Side-chain swaps in a minibinder against a DUF4783 domain-containing protein

The target is a DUF4783 domain-containing protein from the Bacteroidota/Chlorobiota group.

Target sequence: MLKHLLILFFILFCKQINDLESIIESFDIMNSDKIVNFFDNKTQLNIEGNLYQENNYKSSLILDNFFNDNDISSFNIIHKGDSEDKLIYLLGEYLSSDKIYKILIFVEESDKELKIKEIKIDQRQ

Starting binder sequence: MSVERKLEVFRQMLRRIDPEDPRHLDFAAWLYREAVELWRQGGGSPEAVELLARIRAAIRRLEARR

This is the structural model for those sequences.
């Protein structure tokens, strides 16, 4: 009994790590279809002050337009962590040829799944 | 997502700023601008004002170390 509980804990812990790494990878490769697979029905996009709360199809197109219109070349995580109420944050940078964009991603664990709650992209001043 | 949940995240980001390391100045400046935006979104709450004051104090220390 105790060994089975420890194995279940380990499996759930590994799953959460893999889900977060999958989210990070989807931004790293700029795969908008994979990114929106982590959305829920309330996920907000804020791109340079423009707010969107759309279905996954439209959200994927919005993200594709951002990546393509700005010739984004790379992604770097600057910071990540969590708050006491299980809200995870990822702070990263996207490099354009002549600009740097800060990207802040809020992720929440709910019922053993990670969901992106909000993405905010702004040009670095 | 609610202003108060974002405030807690920004507090965690501030805890990761080392006010003795001048390389953190750009991050602190960015965090201040984000917190001003959050303060406006929340209608000027006391919690956001406290956060702004703490970030500004960190910036002053970072600028003194440059």

All structures and effects on binding described here are computed predictions, not measurements.

1. The first design carries M1Q, in the loop at the binder's N-terminus, and ranks far lower than the starting sequence. M1 rests against target L87 and F106, whereas with glutamine the binder cannot be placed reliably. Glutamine is similar in length to methionine, so the likely problem is a polar amide facing two hydrophobic side chains.

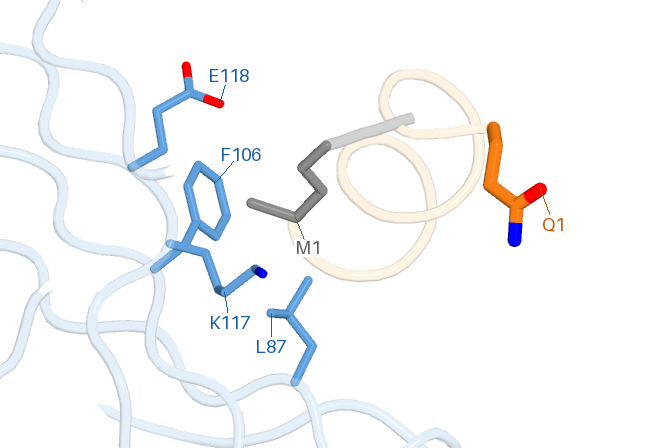
M1Q overlaid on the earlier pose near target L87, F106, K117 and E118, with the old side chain gray, the new one orange and target residues blue. Throughout, dashed lines are the polar contacts of just the one model drawn; the text counts only contacts that most of the models share.

2. M1G, at the same position, is predicted to impair binding severely. Glycine has no side chain to cover target L87 and F106, and again no dependable binding arrangement emerges. Extra backbone flexibility may add to the cost. The parent sequence keeps M1.

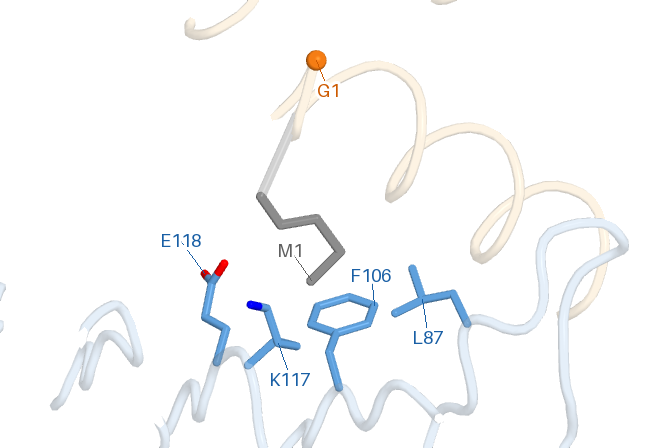
M1G overlaid on the earlier pose, with target L87, F106, K117 and E118.

3. With E34S in helix 2, the modelled interface improves. E34 forms a salt bridge with target K120 but also sits near the negative charge of target D122. Serine hydrogen-bonds to K120 instead, and binder W30 gains contact with target L104 and a hydrogen bond to D122. Relief from repulsion, along with a better-seated tryptophan, plausibly outweighs the lost salt bridge. S34 joins the parent sequence.

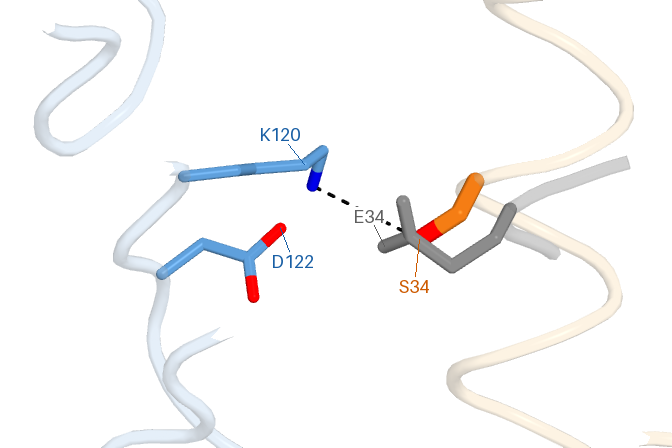
E34S beside target K120 and D122.

4. M1V, back in the N-terminal loop, ranks higher than the parent sequence and is carried forward. Valine lies against target L87 and F106 as methionine does, while binder V9 loses its contact with L87. Alongside glutamine and glycine, this suggests that the position needs a hydrophobic side chain, though the contacts do not explain valine's advantage over methionine.

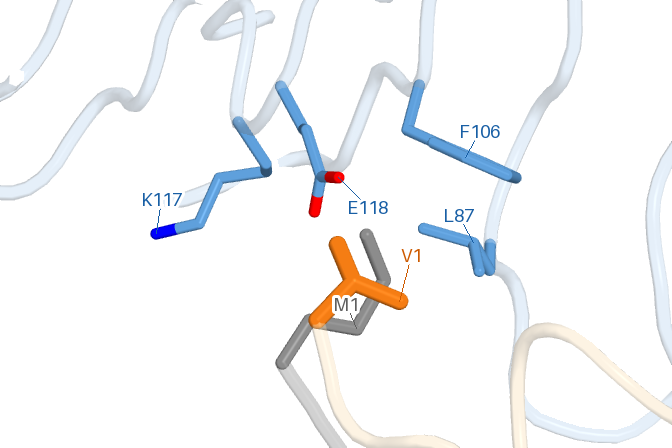
M1V with target L87, F106, K117 and E118.

5. The helix 2 swap R33H leaves the ranking essentially unchanged. Arginine leans on target Q125 and hydrogen-bonds to its backbone, while histidine makes no lasting contact. These interactions with the very end of the target chain seem to contribute little. The parent sequence retains R33.

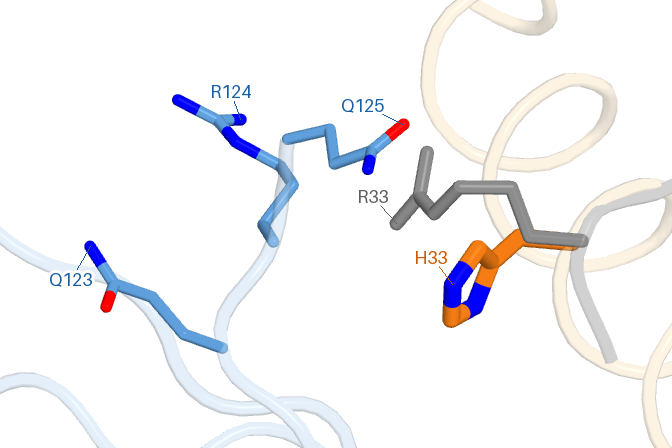
R33H near target Q123, R124 and Q125.

6. The modelled interface deteriorates with K6R in helix 1, so K6 stays. Both side chains lie against target F106 and form a salt bridge with target E118, leaving the decline unexplained by the contacts. The broader guanidinium group may simply fit less comfortably.

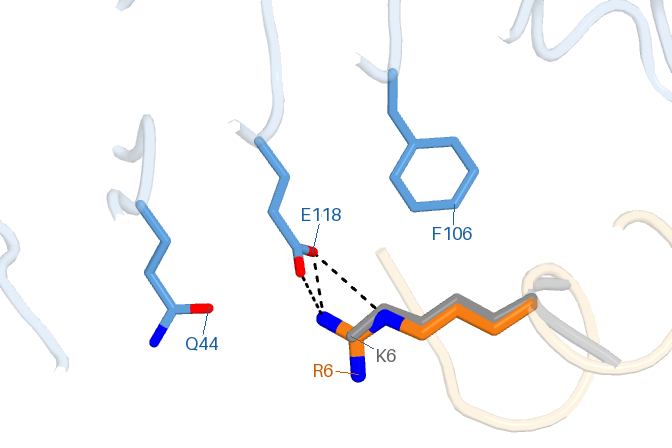
K6R with target Q44, F106 and E118.

7. F27K, in helix 2, ranks far below the parent sequence and is dropped. The phenylalanine ring sits against target H79 and L91. Lysine finds no stable partner, and the binder adopts a different pose. A nonpolar contact here probably helps to set the binder's position on the target's strands.

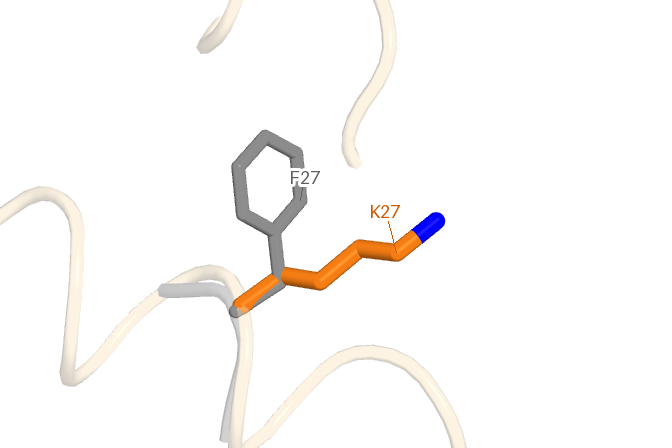
F27K, with the old binder overlaid on the new pose and no target residue near enough to draw.

8. Shortening a helix 1 side chain with M13A is predicted to impair binding greatly. Methionine reaches target Y89 and L104, but alanine only grazes Y89. Hydrogen bonds also disappear from binder Q12 to the target D82 backbone, from binder R16 to the target K80 backbone, and from binder W30 to target D122. The missing bulk appears to loosen both helices, and the swap is discarded.

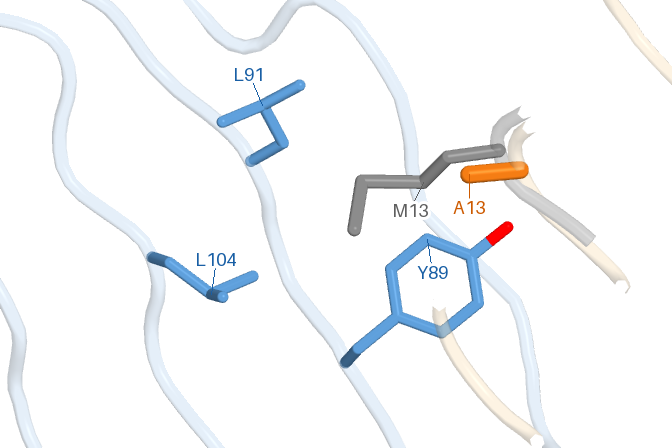
M13A with target Y89, L91 and L104.

9. The design with K6Y in helix 1 ranks lower and is not kept. Tyrosine preserves contact with target F106 and lies against target E118, but a hydrogen bond replaces the salt bridge. Binder F10 loses target L104. New contacts from the binder's V1 backbone to E118, and from binder E8 to target S83 and E84, evidently do not compensate. Since arginine also ranks lower, the site may prefer lysine's combination of positive charge and slender shape.

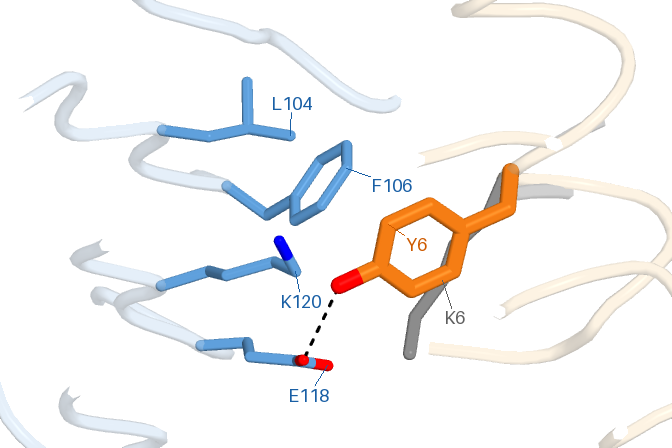
K6Y with target L104, F106, E118 and K120.

10. With W30M in helix 2, the modelled interface deteriorates sharply. Tryptophan covers target L91 and K102 and hydrogen-bonds to target D122, whereas methionine touches K102 and target R124. Binder M13 also loses target L104, although binder S34 gains a hydrogen bond to K102. The indole probably matters because it supplies both a broad surface and a hydrogen-bond donor. W30 remains.

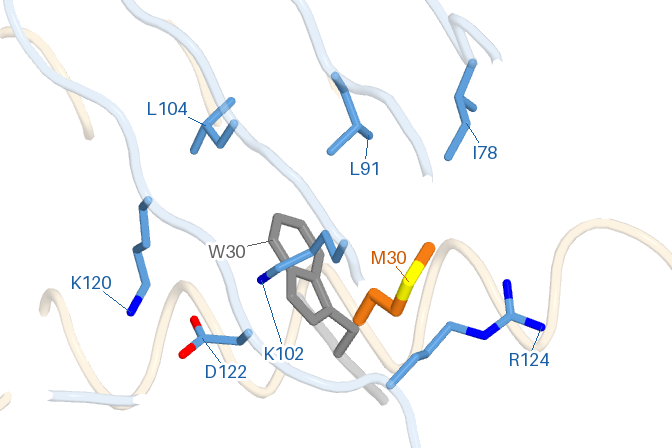
W30M among target I78, L91, K102, L104, K120, D122 and R124.

11. R33S, in helix 2, ranks about level with the parent sequence and is not adopted. Like histidine, serine gives up arginine's contacts with target Q125 and forms no persistent replacement. Such different side chains giving the same result suggests a tolerant position.

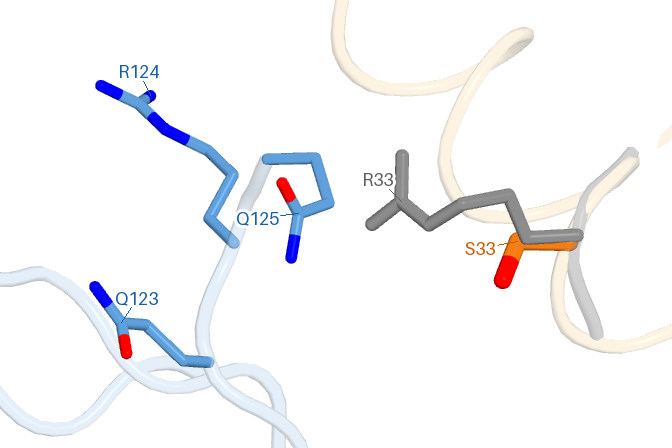
R33S near target Q123, R124 and Q125.

12. M13L in helix 1 is predicted to improve binding and enters the parent sequence. Leucine keeps contact with target Y89 but not target L104. New hydrogen bonds link binder Q12 to Y89, binder R33 to the target R124 backbone, and binder E37 to target N46. Meanwhile, binder R16 loses its bond to the target K80 backbone, and binder F27 loses target H79. Read together with alanine, this suggests that solid hydrophobic contact with Y89 matters more here than reaching L104.

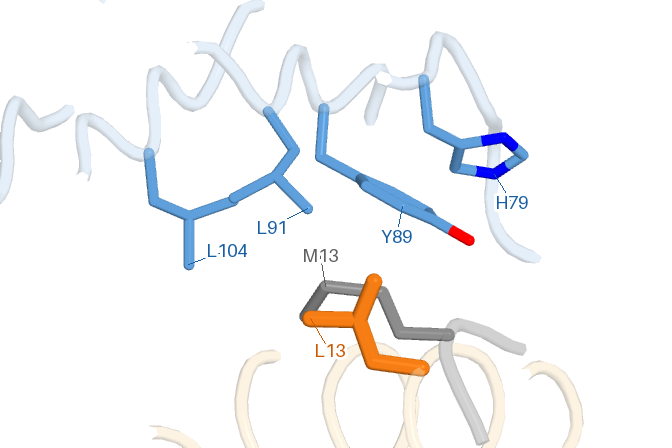
M13L with target H79, Y89, L91 and L104.

13. V9L, one turn earlier in helix 1, ranks far lower and is set aside. Valine fits against target Y89 and F106, but with leucine the binder has no reliably predicted placement. Both residues are hydrophobic, so the likely cause is a space too tight for the longer, differently branched side chain.

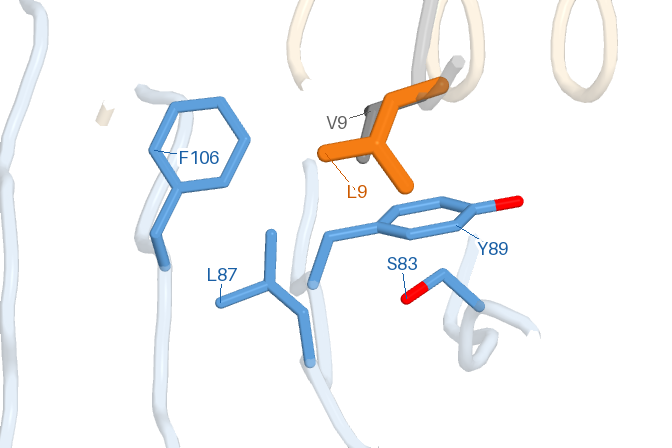
V9L with target S83, L87, Y89 and F106.

14. R15A in helix 1 makes no appreciable difference to predicted binding. Neither arginine nor alanine engages the target consistently, which fits a position outside the binding surface. The parent sequence keeps R15.

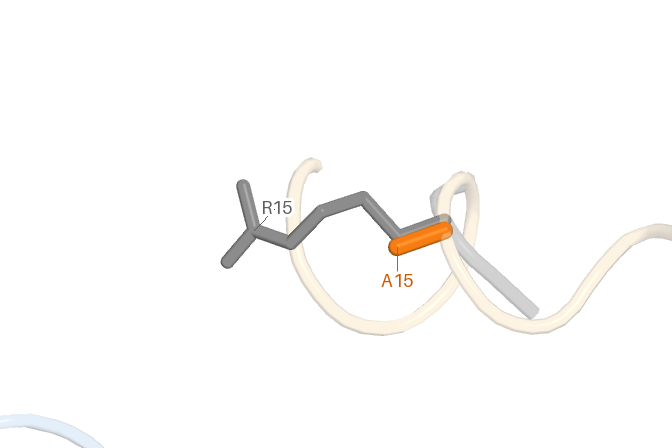
R15A, with no target residue near enough to draw.

15. The ranking holds roughly steady with Q12K in helix 1, and the swap is not taken up. Glutamine rests on target Y89 and hydrogen-bonds to both Y89 and the target D82 backbone. Lysine loses those bonds but lies against Y89 and target S83. Either the hydrogen bonds add little or the new packing offsets their loss.

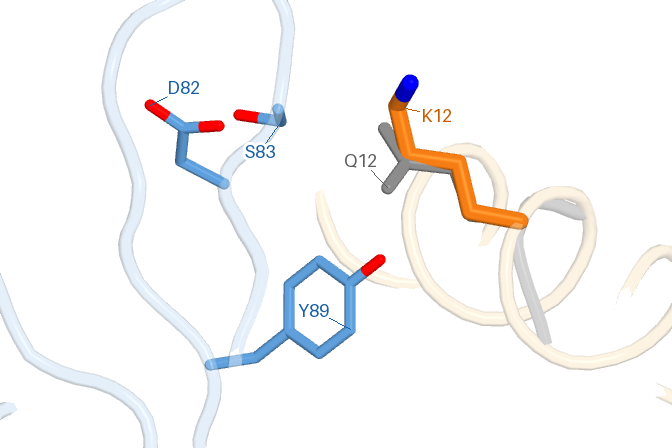
Q12K with target D82, S83 and Y89.

16. F27R in helix 2 is predicted to impair binding heavily, so F27 stays. In this parent sequence, the ring contacts target L91 and K102. Arginine holds on to neither, and the binder shifts to another pose. As with lysine, a positive side chain seems poorly suited to a spot beside a leucine and another positive charge.

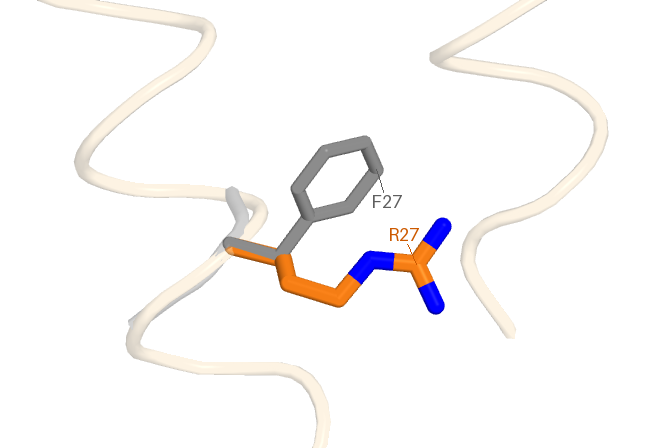
F27R, with the old binder overlaid on the new pose and no target residue within drawing range.

The best design overall combines M1V, M13L and E34S. It ranks far higher than the starting sequence, and its interface is predicted with confidence.

Best binder sequence: VSVERKLEVFRQLLRRIDPEDPRHLDFAAWLYRSAVELWRQGGGSPEAVELLARIRAAIRRLEARR

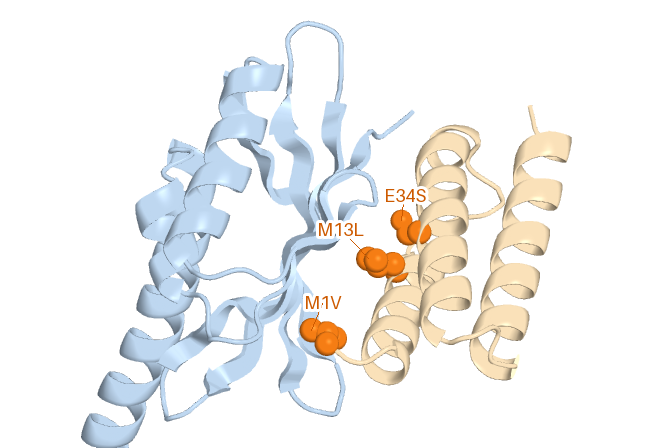
The whole final complex, with the target pale blue, the binder pale orange and side chains that differ from the start as orange spheres.

The predictions favor a binder that lays well-sized hydrophobic side chains across the target's strands. On the N-terminal loop and helix 1, that means valine at position 1 against target L87 and F106, valine at 9 against target Y89 and F106, and leucine at 13 against Y89. On helix 2, the aromatic F27 and W30 cover target L91 and K102, with W30 also hydrogen-bonding to target D122.

Around this core, the predictions favor lysine at binder position 6, paired with target E118, and a small neutral serine over glutamate at 34. Salt bridges from binder R5 to target D85 and E108, binder D26 to target R124, and binder E37 to target K120 are present, but their value is untested. Binder positions 12, 15 and 33 tolerate the swaps tried without benefiting from them. The changes to avoid are glutamine or glycine at 1, bulkier replacements for lysine at 6, extra length at 9, too little bulk at 13, positive charge at 27 and loss of the indole at 30.